User: The target is an HTH merR-type domain-containing protein from Bacillota, possibly just one domain.

Target sequence: MYTISQFSKLCGLTVKALRYYDTEGLLKPSFRKAENQYRYYNDEDLKTAQMIQYLRSLEFTIMEIKDILDNNEGEDLSYIL

Starting nanobody: QVQLVESGGGLVQAGGTLKLSCAASGSISDFIMLAWYRQAPGKQRELVASIILGVLTIYADSVKGRFTISKDNAENTLYLRMNSLKPEDTAVYYCKARIKVRGPIEEYWGQGTQVTVSS

The two are predicted to dock like this:
């Protein structure tokens, strides 16, 4: 499990981008601690972040990436990387 | 520059079938995205179906189970097979491509083909 700061360093997205992706429903943290509402991410979230970054580099919009991920929910898409 | 030309539209009774084609002027094997959009009178253009990175498919909820997107790399053609057509499927259907060859990513649209479904 990673805090948002640790996850930002690991995946290369800024903390601001990660907060935005949470708000837009593109990449949500695995959970939030009840006592402080801090965001926590896991290794599966890292795979998702890498996929999002790849698709963004191909100029897919956030809406398009949400559609891709929703249509392929539960599948490991890392083979297209 | 890539040219996209749609064909196969027409008038069909509800419950009928049509197969749309989109011929590309060049190889489609490296396309980032090939897609069908449609626009009905007075409405915004909407995604119908797409093939992404040659392998991932997306369908709008309204067409799932009725429409099938496919492509033929040898013929450089994208297809949309439309079964169980309904009057609400009436629209101009457009082909869209997103490509990257050696420069910036570029998008191309066809001129559209009319599909009219009568009750």
């Amino acid at each position: 499990m990673y805090t948002i700061s640790q996850f930002s360093k690991l995946c290369g997205l800024t903390v601001k981008a990660l907060r935005y992706y949470d708000t837009e429903g593109l990449l949500k943290p695995s959970f939030r601690k009840a006592e402080n509402q801090y965001r926590y991410y896991n290794d599966e979230d890292l795979k998702t972040a890498q996929m999002i970054q790849y698709l963004r580099s191909l100029e897919f919009t956030i809406m398009e990436i949400k559609d891709i991920l929703d249509n392929n929910e539960g599948e490991d898409l890392s083979y297209i990387l | 520059q890539v040219q996209l030309v749609e064909s196969g539209g027409g008038l069909v009774q509800a419950g009928g079938t049509l197969k749309l084609s989109c011929a590309a002027s060049g190889s489609i094997s490296d396309f980032i995205m090939l897609a069908w959009y449609r626009q009905a009178p007075g409405k915004q253009r909407e995604l119908v179906a797409s093939i992404i990175l040659g392998v991932l498919t997306i369908y709008a909820d309204s067409v799932k189970g009725r429409f099938t997107i496919s492509k033929d790399n040898a013929e450089n053609t994208l297809y949309l097979r439309m079964n169980s057509l309904k009057p609400e499927d009436t629209a101009v259907y457009y082909c869209k491509a997103r490509i990257k060859v050696r420069g910036p990513i570029e998008e191309y649209w066809g001129q559209g083909t009319q599909v009219t479904v009568s009750s």

Where is the site?

Advisor: It is mostly helical, with hydrophobic target residues such as L58, F60, I68 and I80 beside polar E59, E64, N71 and N72. Numbering is sequential along each chain. All structures and outcomes here are computed, not measured.

User: What about L to P at position 56 with T to I at position 57?

Advisor: Binder L56 rests on target I80, while T57 grazes target N71 and N72. The pair is strongly disfavored by the calculation. No reliable pose emerges, perhaps because proline distorts CDR2.

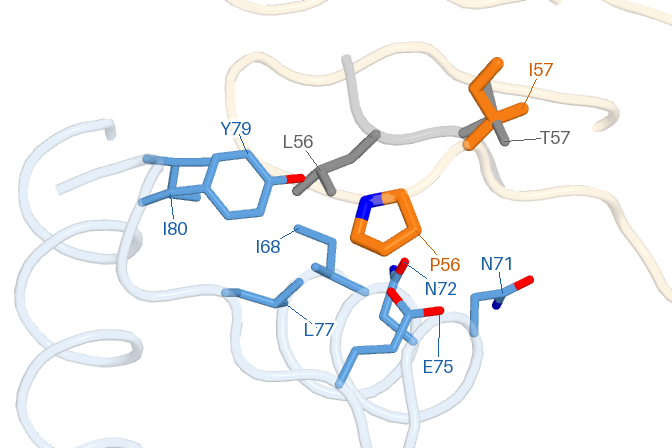
The swaps at 56 and 57 are overlaid on the starting pose near target N72 and I80, with old side chains gray, new ones orange and target residues blue. Dashes in these pictures mark polar contacts in a single prediction; the text counts only contacts that most of the models share.

User: And Y to I at position 59?

Advisor: Binder Y59, in CDR2, only brushes target N71. The swap is predicted to be beneficial, and this design becomes the reference for comparison. The I59 backbone hydrogen-bonds to N71, binder L53 gains target Y54, and binder L56 gains target I68 and N72, suggesting a better-seated loop.

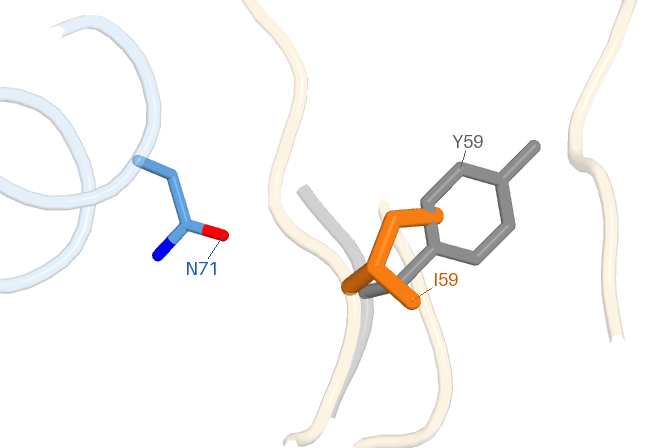
Y to I at position 59 appears beside target N71.

User: What about I to M at position 52, I to V at position 58 and I to T at position 105?

Advisor: These respectively touch target F60 and I68; D67, I68 and N71; and L58 and E59. The set is predicted to be neutral, so the reference stays. Binder M52 adds target E64 and V58 keeps its partners, but T105 nearly loses contact. Gains and losses may cancel.

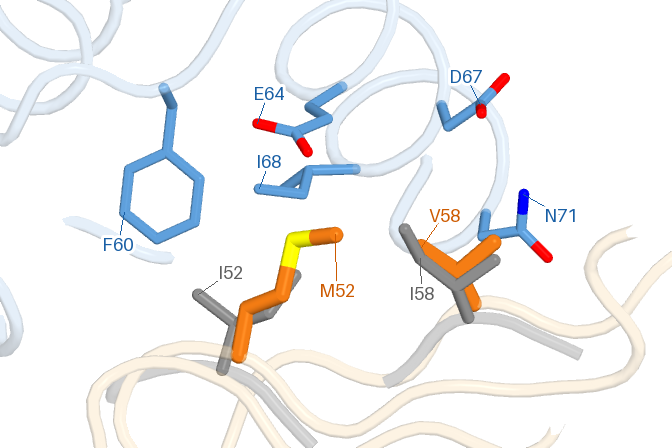
The swaps at 52 and 58 appear with target F60, E64 and I68.

User: T to R at position 57?

Advisor: In the reference, the T57 backbone hydrogen-bonds to target N72. The prediction is neutral, and the swap is left out. Arginine keeps that bond, which needs no particular side chain.

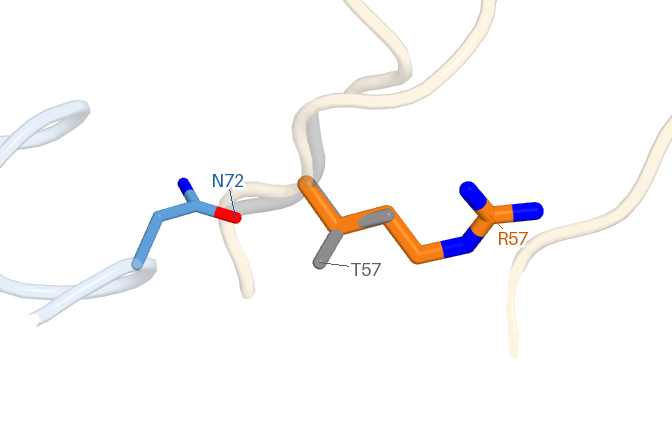
T to R at position 57 appears beside target N72.

User: L to F at position 53 with V to I at position 55?

Advisor: Binder L53 lies against target Y54 and L58, and V55 against target Y79 and I80. The calculation disfavors this design. F53 adds target L55 and I80, but binder I55 loses I80 and binder L56 loses target I68. The extra bulk may displace neighbors.

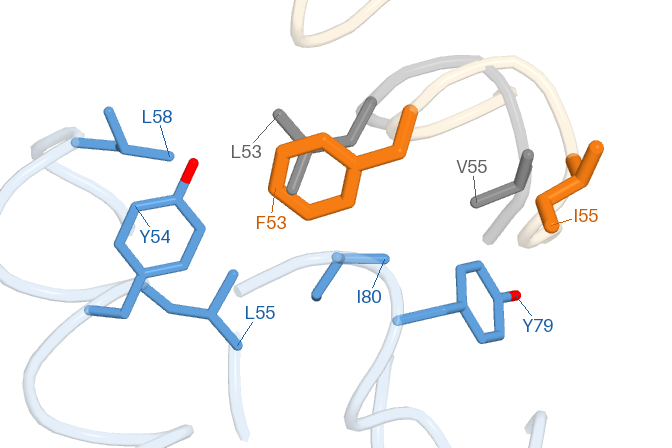
The swaps at 53 and 55 appear among target Y54, L58, Y79 and I80.

User: R to K at position 98?

Advisor: Binder R98, in CDR3, touches target F60 and forms a salt bridge with E64. The swap is predicted to be neutral, leaving the reference unchanged. Lysine exchanges the bridge for hydrogen bonds to the backbone of target L58 and E59, apparently an even trade.

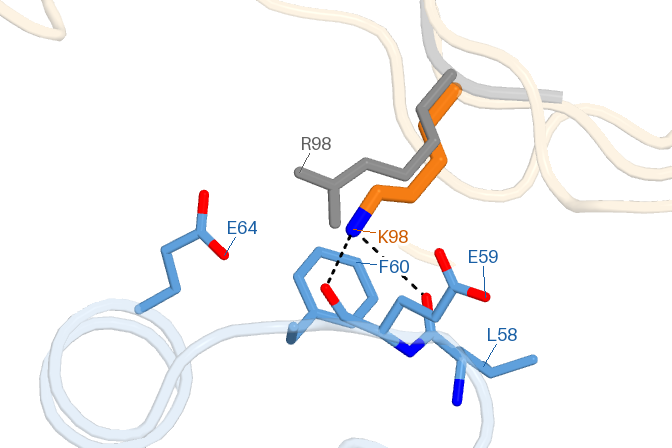
R to K at position 98 appears with target L58, E59, F60 and E64.

User: And T to R at position 57 together with R to K at position 98?

Advisor: Binder T57 bonds to target N72, and R98 meets target F60 and E64. Together the swaps are favored by the calculation, giving a new reference. R57 keeps its backbone bond, while K98 bonds to the target backbone as before and also leans on target E59. These contacts do not clearly explain why two neutral swaps help jointly.

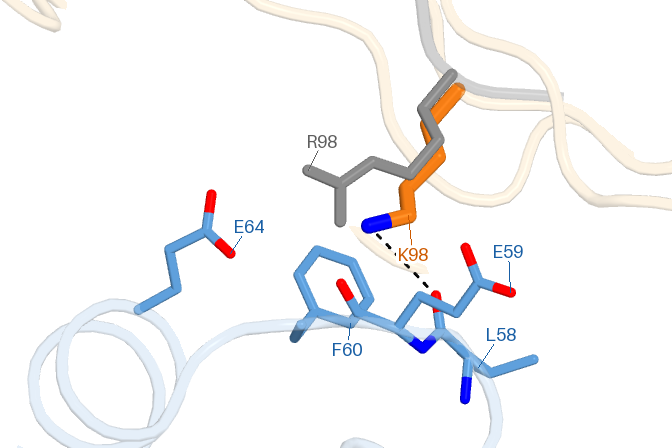
R to K at position 98 is drawn near target L58, E59, F60 and E64.

User: I to T at position 32?

Advisor: Binder I32, in CDR1, sits against target L58 and F60. Threonine is predicted to be strongly deleterious. It loses L58, and binder K98 trades its bonds to the target backbone for a bridge to E64. A polar hydroxyl probably suits this greasy patch poorly.

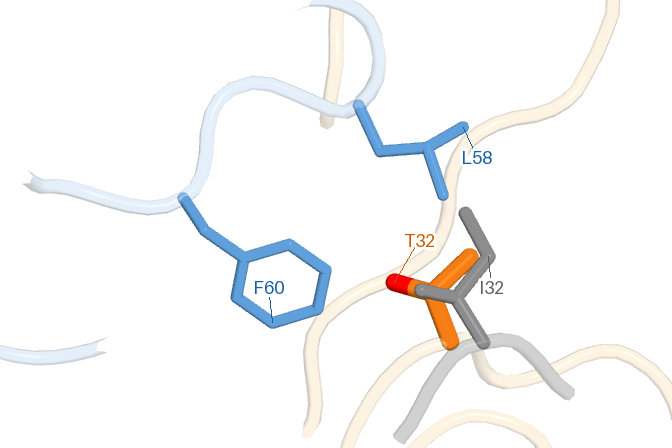
I to T at position 32 appears beside target L58 and F60.

User: I to L at position 52 with I to H at position 105?

Advisor: Binder I52 contacts target F60 and I68, and I105 contacts target L58 and E59. The calculation heavily disfavors the pair and finds no dependable pose. Altered branching at 52 or polarity at 105 could be responsible.

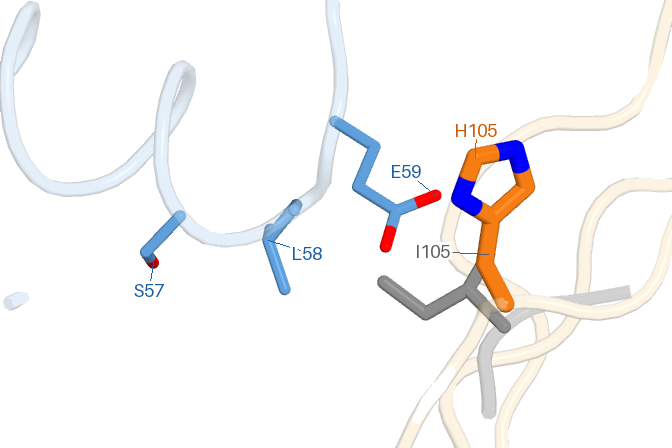
I to H at position 105 is overlaid on the reference pose near target L58 and E59.

User: I to V at position 32, L to M at position 56 and I to R at position 59?

Advisor: Binder I32 touches target L58 and F60; L56 touches target I68, N72, L77 and I80; and I59 bonds to target N71. This design is predicted to be strongly deleterious. The pose shifts: V32 loses L58, M56 trades I68 and N72 for target Y79, and the backbone bonds to N71 and N72 disappear, which probably unseats CDR2.

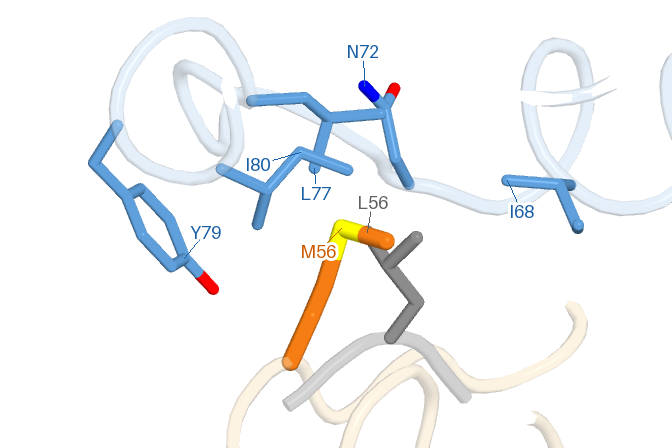
L to M at position 56 appears among target I68, N72, L77, Y79 and I80.

User: I to V at position 32 and L to M at position 56, now with I to V at position 58?

Advisor: The first two start from the same contacts, and binder I58 meets target D67, I68 and N71. The combination is predicted to be beneficial and becomes the reference. All three keep their partners, so subtler fit may explain the gain, with no single swap creditable. The contrast suggests that binder R59 contributes to the previous design's setback.

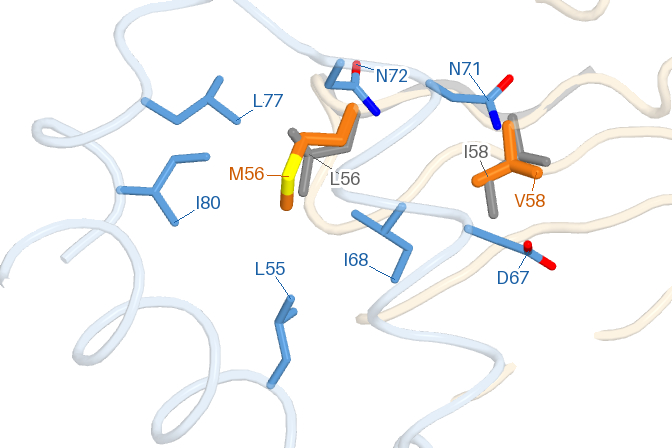
The swaps at 56 and 58 appear with target D67, I68, L77 and I80.

User: I to K at position 52 with V to N at position 55?

Advisor: Binder I52 covers target F60 and I68, and V55 touches target I80. The pair is sharply disfavored by the calculation, with no trustworthy pose. Burying charged or polar groups against these hydrophobic residues is probably costly.

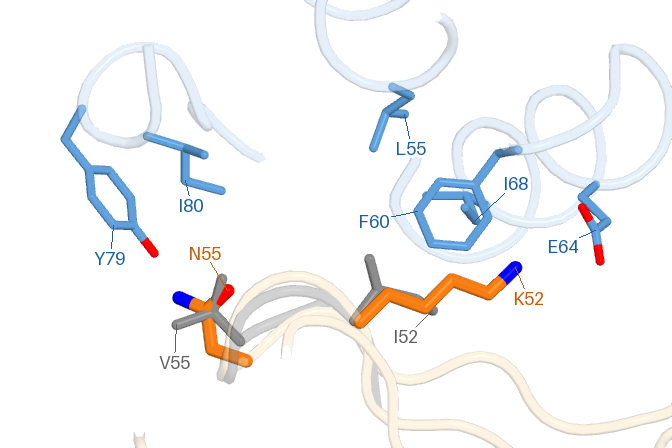
The swaps at 52 and 55 are overlaid on the reference pose near target F60, I68 and I80.

User: I to T at position 52, L to H at position 53 and V to A at position 55?

Advisor: Between them, the old residues cover target Y54, L58, F60, I68 and I80. The predicted effect is strongly deleterious. The binder cannot be placed reliably, plausibly because CDR2 sheds too much hydrophobic surface.

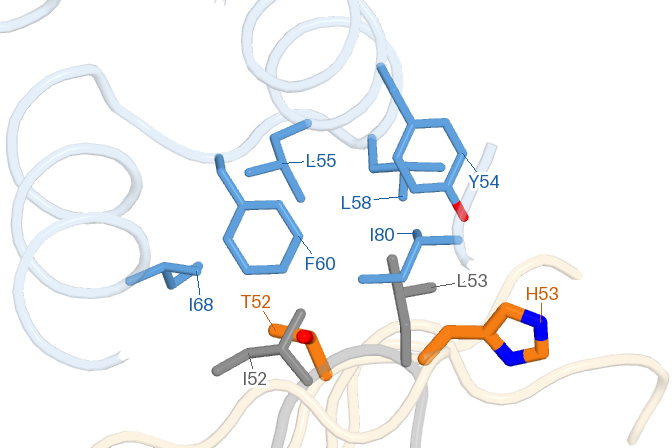
The swaps at 52 and 53 are overlaid on the reference pose near target Y54, L58 and F60.

User: L to F at position 53 with V to L at position 58?

Advisor: Binder L53 meets target Y54 and L58, while binder V58 meets target D67, I68 and N71. The calculation strongly disfavors this design and leaves its pose uncertain. Both side chains grow, so crowding is possible.

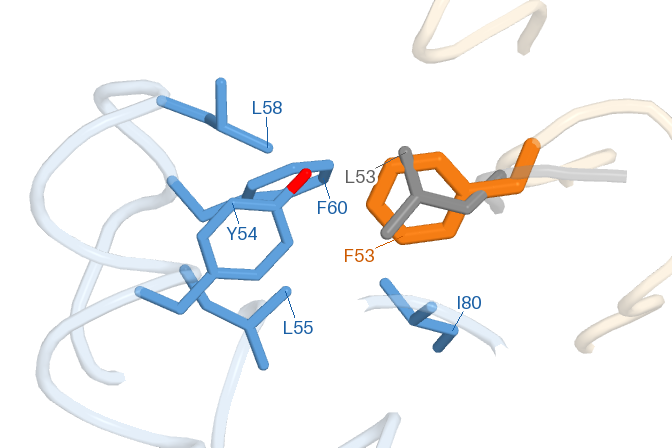
L to F at position 53 is overlaid on the reference pose near target Y54 and L58.

User: R to Q at position 57 with V to L at position 58?

Advisor: Binder R57 bonds to target N72, and V58 rests on target D67, I68 and N71. The pair is predicted to be strongly deleterious. Those contacts persist, although binder K98 exchanges its bond to target L58 for a bridge to E64. The contacts leave so large a drop unexplained.

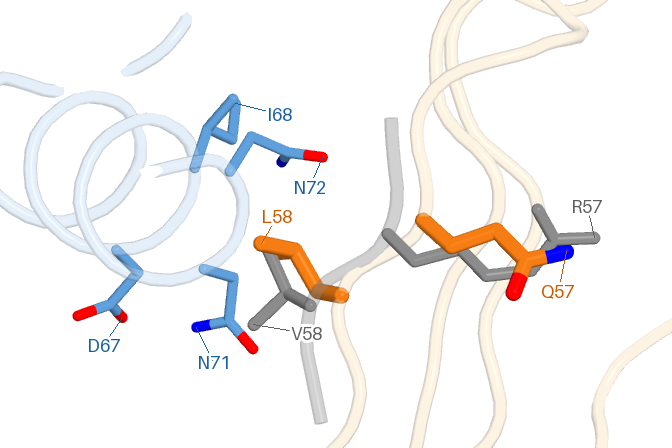
The swaps at 57 and 58 appear with target D67, I68, N71 and N72.

User: I to Y at position 52 with V to I at position 58?

Advisor: Binder I52 lies on target F60 and I68, and V58 on target D67, I68 and N71. This design is heavily disfavored by the calculation. Binder I58 keeps those partners and Y52 adds a hydrogen bond to target E64, but binder V32, M33 and L53 lose target L58, F60 and Y54, respectively. The ring may wedge the surfaces apart.

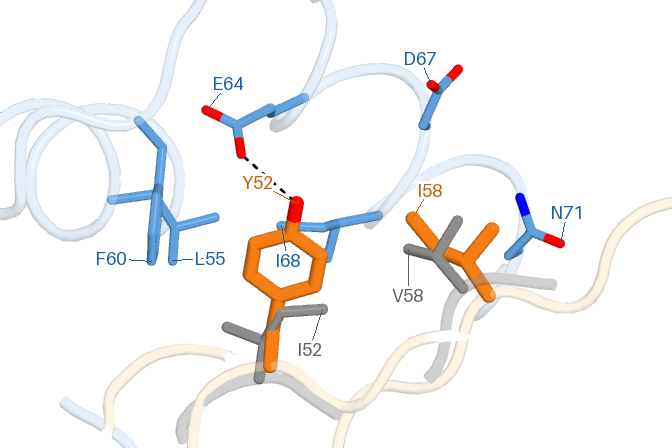
The swaps at 52 and 58 are drawn among target F60, E64, D67 and I68.

User: Which design is best overall?

Advisor: The one carrying V32, M56, R57, V58, I59 and K98 is strongly favored over the start, with a confidently predicted interface.

Its sequence: QVQLVESGGGLVQAGGTLKLSCAASGSISDFVMLAWYRQAPGKQRELVASIILGVMRVIADSVKGRFTISKDNAENTLYLRMNSLKPEDTAVYYCKAKIKVRGPIEEYWGQGTQVTVSS

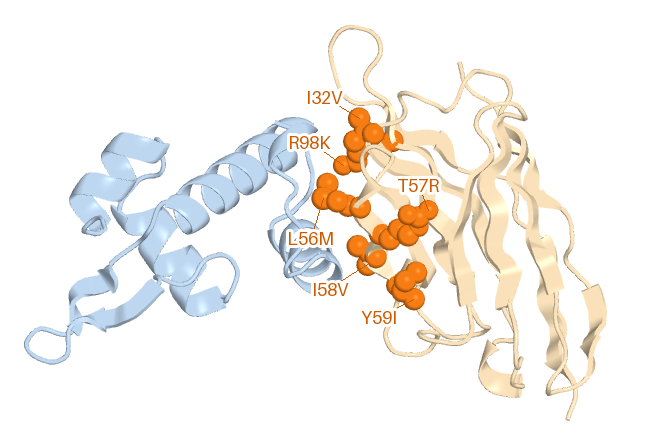
The whole complex shows the target pale blue, the binder pale orange and the changed side chains as orange spheres.

User: What does this target want from a binder?

Advisor: The predictions favor moderately sized hydrophobic side chains. Binder V32, M33, I52, L53 and I105 cover the patch around target L58 and F60, while binder V55, M56 and V58 cover the region around target I68 and I80. They also favor backbone hydrogen bonds from binder 57 and 59 to target N72 and N71, with isoleucine at 59, and R57 paired with K98.

They disfavor threonine at binder position 32. Designs with polar residues at 52, 53 or 55, or with binder F53, P56, L58 or R59, also fare poorly, as does L52 with H105, though these swaps occur only in combinations. Preserving the hydrophobic fit appears to matter more than adding salt bridges.